# Fitting a Minibinder to a Streptomyces Mce-Associated Membrane Protein

A site that mixes oily and charged side chains poses a double problem: a binder must cover nonpolar surface without stranding polar groups away from water. This Mce-associated membrane protein from Streptomyces presents such a site, spread across helices, strands and loops.

Target sequence: MTRRRARVLGALAAALALTATGLTVRTAQLNASPAAENRALTDAEATDRAVGDVSNTLAKIFSYGPDSLDATRQDAKSALGGRAAKEYATLFAQVRERVRRQRLTLTTTVVRVGVRSLHDGTAQLLAFLDQTAARDGKKPSTTAAQLSMTAELDGGTWRITRITAR

Starting minibinder, 70 residues: ESAFEKLLDAATKKNRSLLFLMFLMFGPLADPDDPEFQKLKQKFQNMNDDDAEEVFEELKEMLRKVYAEA

Predicted starting complex, target first:
Amino acid sequence: MTRRRARVLGALAAALALTATGLTVRTAQLNASPAAENRALTDAEATDRAVGDVSNTLAKIFSYGPDSLDATRQDAKSALGGRAAKEYATLFAQVRERVRRQRLTLTTTVVRVGVRSLHDGTAQLLAFLDQTAARDGKKPSTTAAQLSMTAELDGGTWRITRITAR
Amino acid sequence: ESAFEKLLDAATKKNRSLLFLMFLMFGPLADPDDPEFQKLKQKFQNMNDDDAEEVFEELKEMLRKVYAEA
Repeated sequence: MTRRRARVLGALAAALALTATGLTVRTAQLNASPAAENRALTDAEATDRAVGDVSNTLAKIFSYGPDSLDATRQDAKSALGGRAAKEYATLFAQVRERVRRQRLTLTTTVVRVGVRSLHDGTAQLLAFLDQTAARDGKKPSTTAAQLSMTAELDGGTWRITRITAR
Repeated sequence: ESAFEKLLDAATKKNRSLLFLMFLMFGPLADPDDPEFQKLKQKFQNMNDDDAEEVFEELKEMLRKVYAEA
């Protein structure tokens, strides 16, 4: 092994170490006051809960197949509120028989959910989804989608109450 | 059907939320080999405010086609 190759490997390792160290430093900063620290922990906890509840709901209500349609309807009834619940229920009633007839399987993966704002038990969120539709005799079809949503805290659970365009 | 047409008519109030939800729920029923559907899907994802009305009308016609097909 030449000394030049050893130097190159050492430089690459040092560069990786410096990069990792730099990324770590940014977040260590700044819980200056106990009141601010307590609010930040409470806000982060609420944010994580809203993201989790909304992600679970999106994956459930936009993933279904001919043998799971009743389960999906019940999941949507319990997980949605307000205008979103009404609109989803009306639309789902219109697609059910076609899903059954085509033997369609729809699988939705939540790529990311971010909170744009959260206050007083109301959150505005943005979600990125991948949907895959599959049925016999057709190629699977995958589509990316972005959703804006309002969620409201109700009985310890964040419910999607509006689905809006991005 | 009447219920479906009422939903499409509600979407013509520039209610992108309802139209977008209809696309998420009915779009998977479209024929994935239909090149017109694939082209419209790309138009909808890349739509700007200047061409929104034209794209919405095309999307409504696609949704009627998907709904009518058995």

The binder's second helix lies against target F62, Y88, L91, F92 and V95. Its third helix meets the target strand around T143, and its fourth reaches target R98. All structures and binding outcomes here are computed, and none is measured. Each variant is made from, and compared with, the best design so far, called the template.

## 1. M25F

Given M25F, predicted binding to the target rises. In the binder's second helix, phenylalanine touches the same target residues as methionine: F62, Y88, L91, F92 and V95. A rigid ring probably fills this aromatic pocket better than a flexible chain does. The change is carried forward.

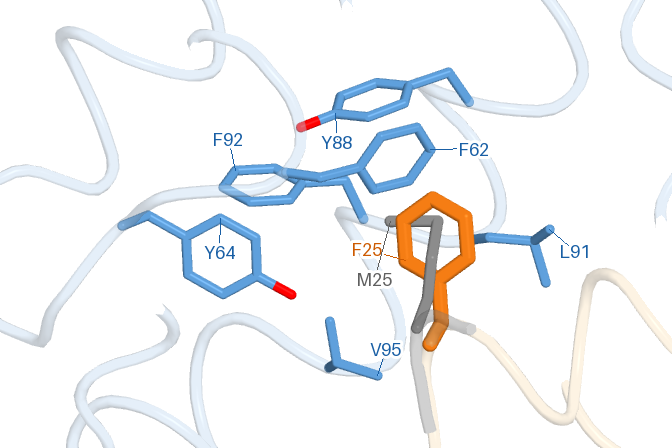
M25F near target F62, Y88, L91 and F92, with the old side chain gray, the new one orange and target residues blue. Here and below, any dashes link polar atoms that lie close in one sampled model; the discussion ignores those that don't recur across predictions.

## 2. M22T, L24T, K41S and A70W

Relative to the template, these changes make a far poorer predicted binder. The variant cannot be placed reliably, so its contacts are unknown. The threonines may weaken the nonpolar face where binder L24 meets target F62 and L147, but no change is isolated. The template stays.

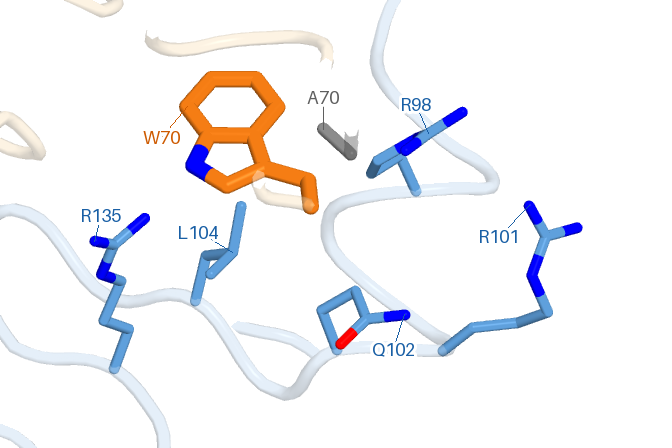
A70W with target R98, R101 and Q102.

## 3. F25R

For the F25R variant, predicted affinity falls steeply, and no dependable bound arrangement emerges. Arginine would bring a charge into the hydrophobic target pocket around F62 and F92, where shedding its water is likely to be costly. The binder keeps F25.

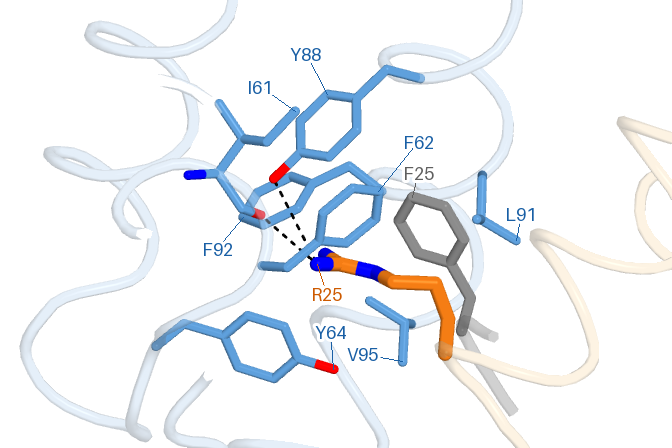
F25R with target F62, Y88, L91 and F92.

## 4. A70D

The binder with A70D is predicted to be comparable to the template. Its terminal alanine rests against target R98 and hydrogen-bonds through its backbone to R101; aspartate forms salt bridges with both. Competition from water may leave these ion pairs little net benefit. The change is not adopted.

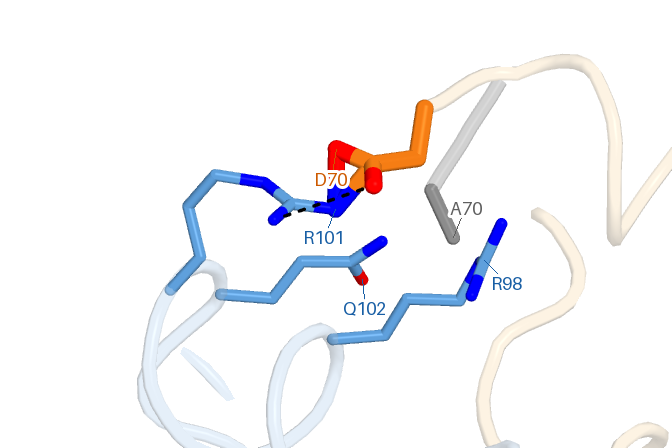
A70D with target R98, R101 and Q102.

## 5. K41Y

The modeled complex suggests that K41Y tightens binding. Lysine, in the binder's third helix, touches and hydrogen-bonds to target T143. Tyrosine still lies against T143 but bonds to the backbone of target A144. Its stiff ring may hold the hydroxyl well placed for that strand. This variant becomes the template.

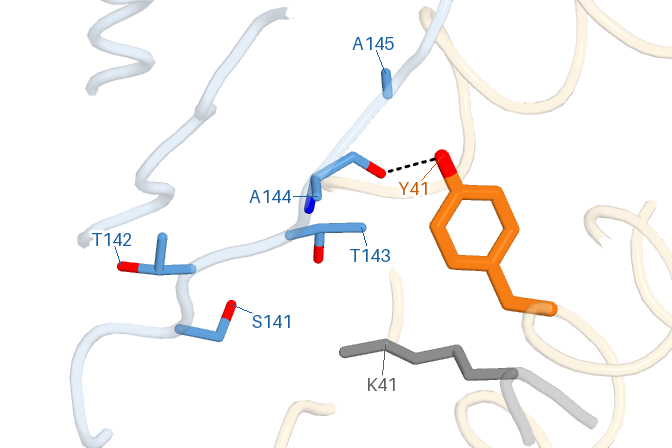
K41Y with target T143, A144 and A145.

## 6. L21I, A30V, Y41R and A70G

With these changes, predicted binding drops sharply. Binder R41 lacks tyrosine's bond to target A144, and V30 loses a backbone hydrogen bond to target R135. Binder I21 trades target E87 for F62, while G70 no longer touches target R98. The lost hydrogen bonds are plausible causes, though the effects cannot be separated. The template is retained.

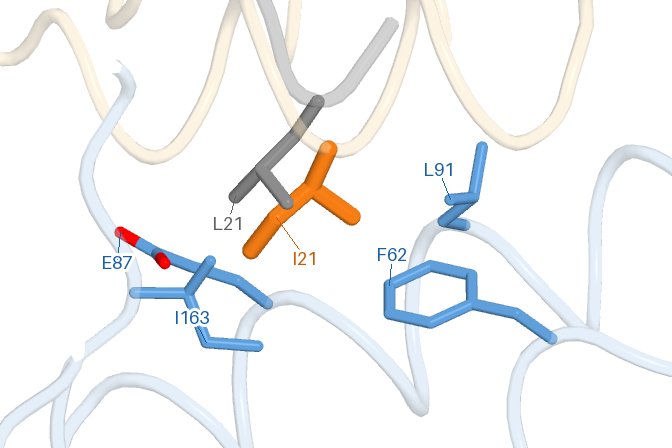
L21I with target F62, E87, L91 and I163.

## 7. S17F

S17F makes the design a much poorer binder in the prediction. Serine, early in the binder's second helix, hydrogen-bonds to the backbone of target A165. Phenylalanine spreads over target I163, T164 and A165 but cannot supply that bond, and contacts slip elsewhere. A small polar group seems better suited here, and S17 stays.

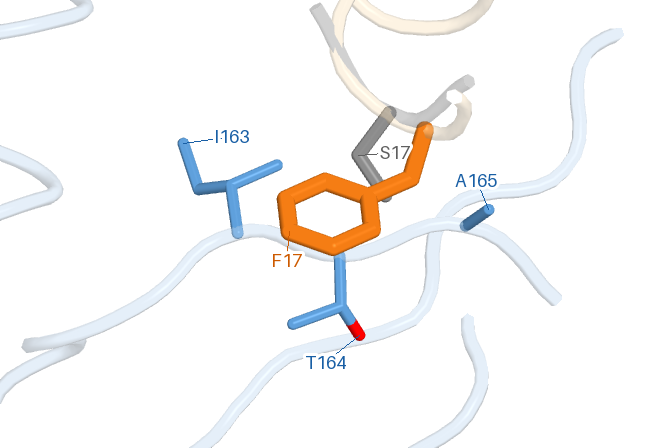
S17F with target I163, T164 and A165.

## 8. F4Y, Y41L, Q45Y and Y67L

For this variant, computed affinity falls far below the template's. Binder Y4 gains a hydrogen bond to target R98, which binder L67 still touches, and Y45 bonds to the target backbone at Q146 instead of A144. However, binder L41 loses hold of the strand, and the whole binder shifts. The new contacts apparently fail to offset the disruption, and none of the changes is kept.

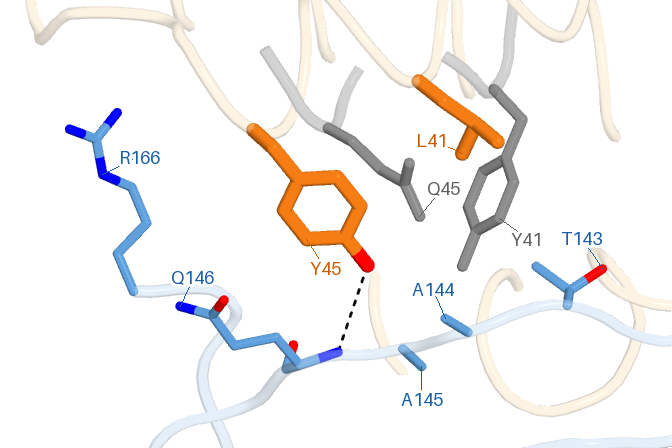
Q45Y and Y41L with target T143, A144 and Q146.

## 9. F25M

The binder with F25M is a weaker predicted hit than the template. The restored methionine touches target Y88, L91, F92 and V95 but now misses F62. This reversal supports the inference that the pocket prefers a ring, and F25 remains.

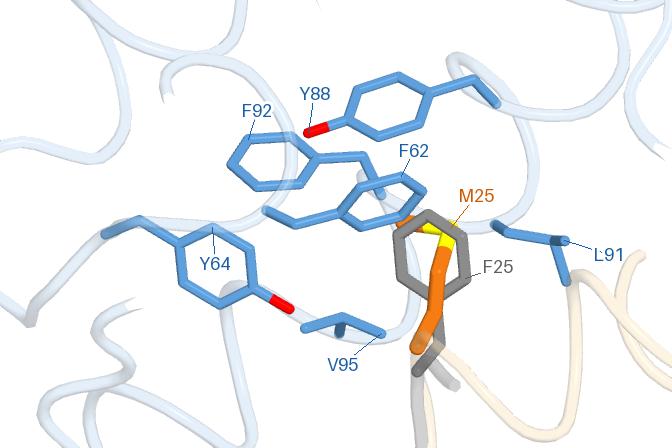
F25M with target F62, Y88, F92 and V95.

## 10. P28R

Modeling suggests that P28R greatly loosens binding. At the end of the binder's second helix, arginine preserves proline's contacts with target L106 and R135 and also reaches T143. Meanwhile, binder Y41 loses target T143 and binder L29 loses target V99. The long side chain may displace its neighbors, or proline may be needed to shape the turn. The template keeps P28.

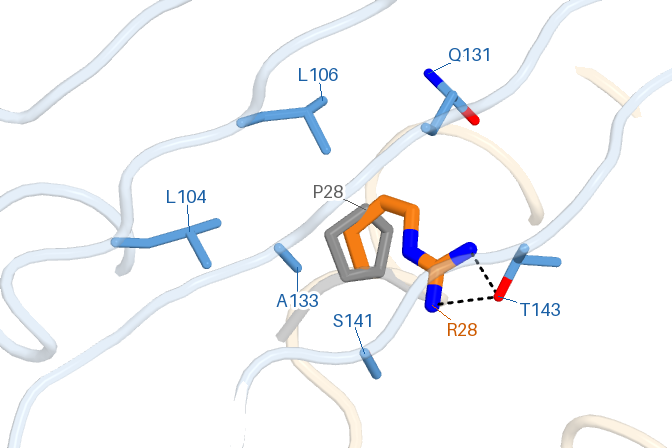
P28R with target L104, L106 and T143.

## 11. T12G, F26V, D51N and Y67F

Given these changes, expected binding drops markedly. Binder loop positions 12 and 51 make no lasting target contact before or after. The smaller V26 keeps target V95 but loses Q94, while binder F67 gains target V95 and loses a backbone hydrogen bond to R98. Altered packing or a looser fold could be responsible. The variant is set aside.

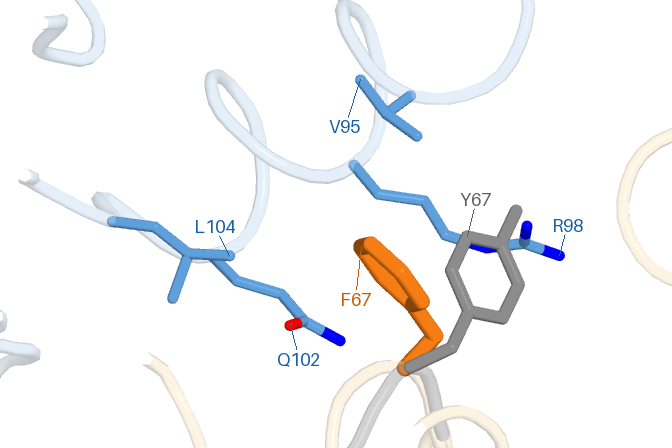
Y67F, with the old binder laid onto the new pose, near target V95 and R98.

## 12. A70D

On the present template, which includes Y41, A70D gives an equivalent predicted binder. Aspartate pairs with target R101 but gives up alanine's contact with R98. Again, adding a terminal salt bridge brings no clear advantage, and the template is unchanged.

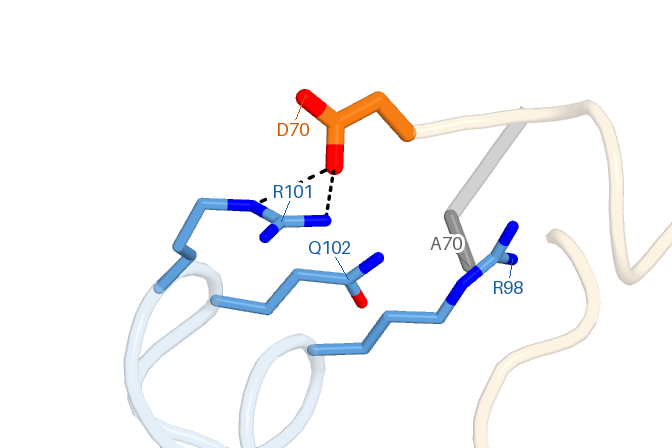
A70D beside target R98, R101 and Q102.

## 13. F20Y, L29S, D31E and A70S

For this variant, predicted affinity falls a long way. Binder S29 hydrogen-bonds to target Y64 and touches L104, but abandons leucine's contacts with V95, R98 and V99. Binder Y20 loses target L147, E31 switches its salt bridge from target K138 to R135, and S70 loses the bond to target R101. Reduced nonpolar burial is a likely contributor. The template stands.

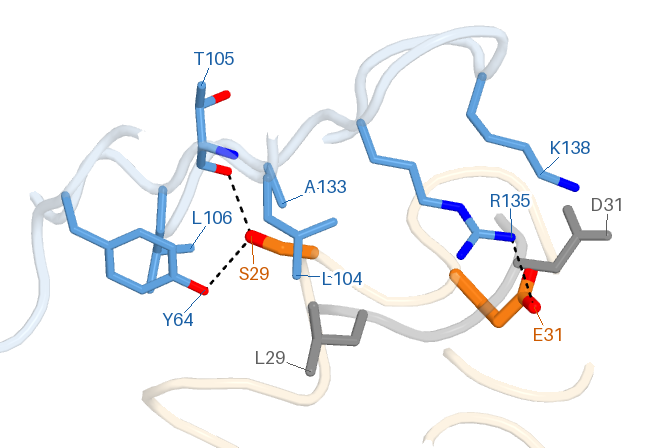
L29S and D31E with target Y64, L104, R135 and K138.

## 14. N15D, L21M, L29F and A70D

The binder with these changes is a stronger predicted hit than the template. Where binder loop residue N15 only grazes target R83, aspartate forms salt bridges with R83 and R162. Binder M21 exchanges target L91 for Y88. Binder F29 keeps leucine's packing against target V95, R98 and V99 and extends it to Q102 and L104, while binder D70 pairs with target R101.

Since A70D alone makes little difference, the gain probably involves the other changes, although none can be credited individually. All four enter the template.

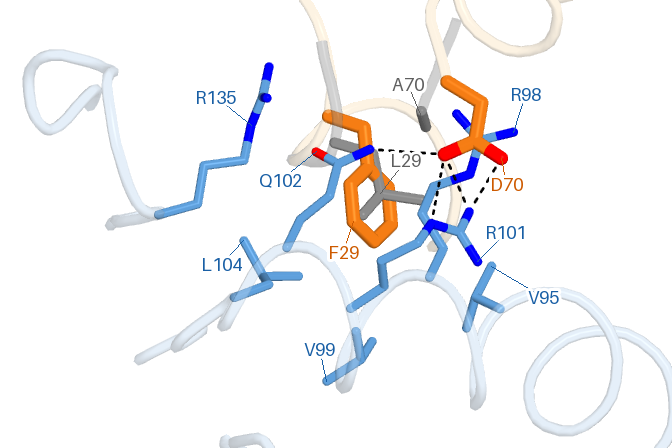
L29F and A70D with target V95, R98, V99, R101 and L104.

## 15. M47L

The modeled complex suggests that M47L loosens binding. Neither side chain at this binder loop position consistently touches the target, and binder D70 even gains a salt bridge to target R98. The contacts do not explain the loss. M47 is retained.

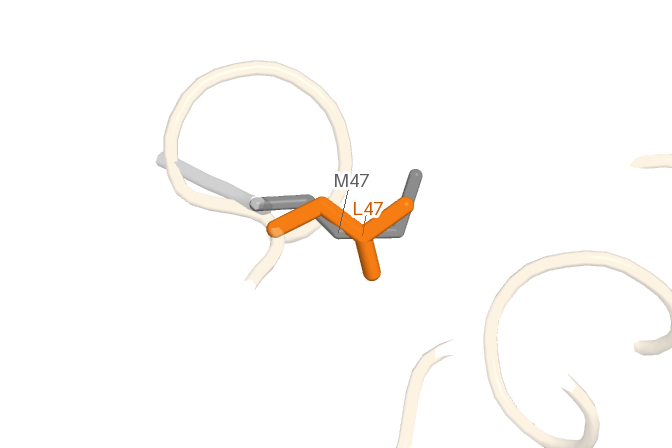
M47L, with no target residue close enough to be drawn.

## 16. E69D

Given E69D, predicted binding stays level. Glutamate in the binder's fourth helix only brushes target R98, and aspartate is similarly peripheral to R98 and Q102. Shortening a marginal side chain while conserving its charge seems to matter little, even though binder D70 gains a salt bridge to target R98. The template keeps E69.

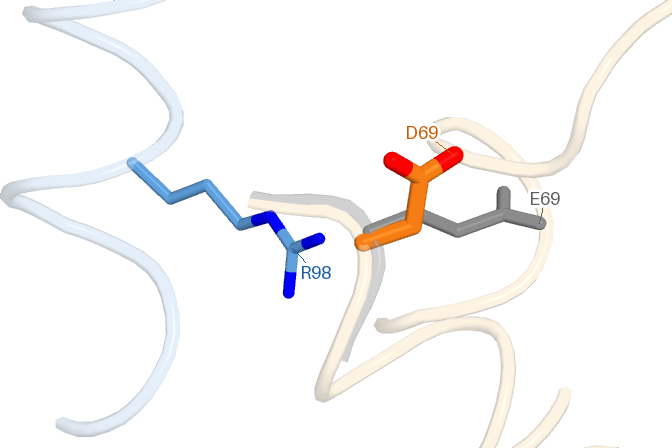
E69D with target R98.

## What the target wants from a binder

The best design overall is variant 14, which carries N15D, L21M, M25F, L29F, K41Y and A70D. Its interface is confidently modeled, and it is predicted to bind far better than the starting design.

Final sequence: ESAFEKLLDAATKKDRSLLFMMFLFFGPFADPDDPEFQKLYQKFQNMNDDDAEEVFEELKEMLRKVYAED

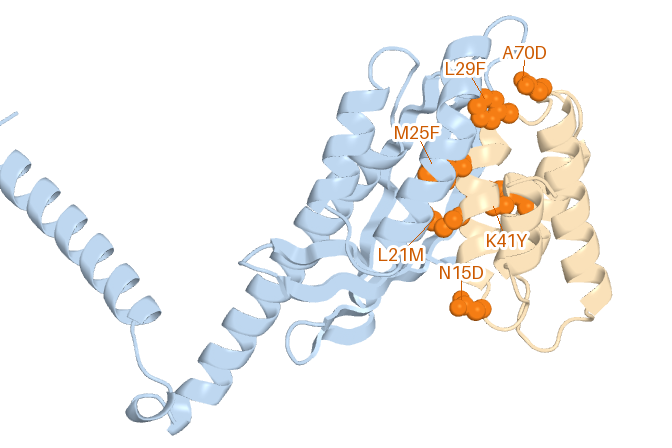
The whole final complex, with the target pale blue, the binder pale orange and side chains that differ from the start as orange spheres.

The predictions favor a hydrophobic second helix, with phenylalanine at binder position 25 seated among target F62, Y88, L91, F92 and V95. Nonpolar residues at binder positions 20, 21, 24, 26 and 29 extend this face, though their support comes only from combined changes.

Along the target strands, the predictions favor a small hydrogen-bonding serine at binder position 17 and tyrosine at 41, with proline at 28 closing the second helix. Acidic residues at binder positions 15 and 70 complement the target's arginines, but the first is never tested alone and the second is neutral by itself.

The changes to avoid are charge in the aromatic pocket, bulky replacements at binder positions 17 and 28, and probably small or polar substitutions across the hydrophobic face. Even a residue away from the interface, such as binder M47, can affect predicted binding.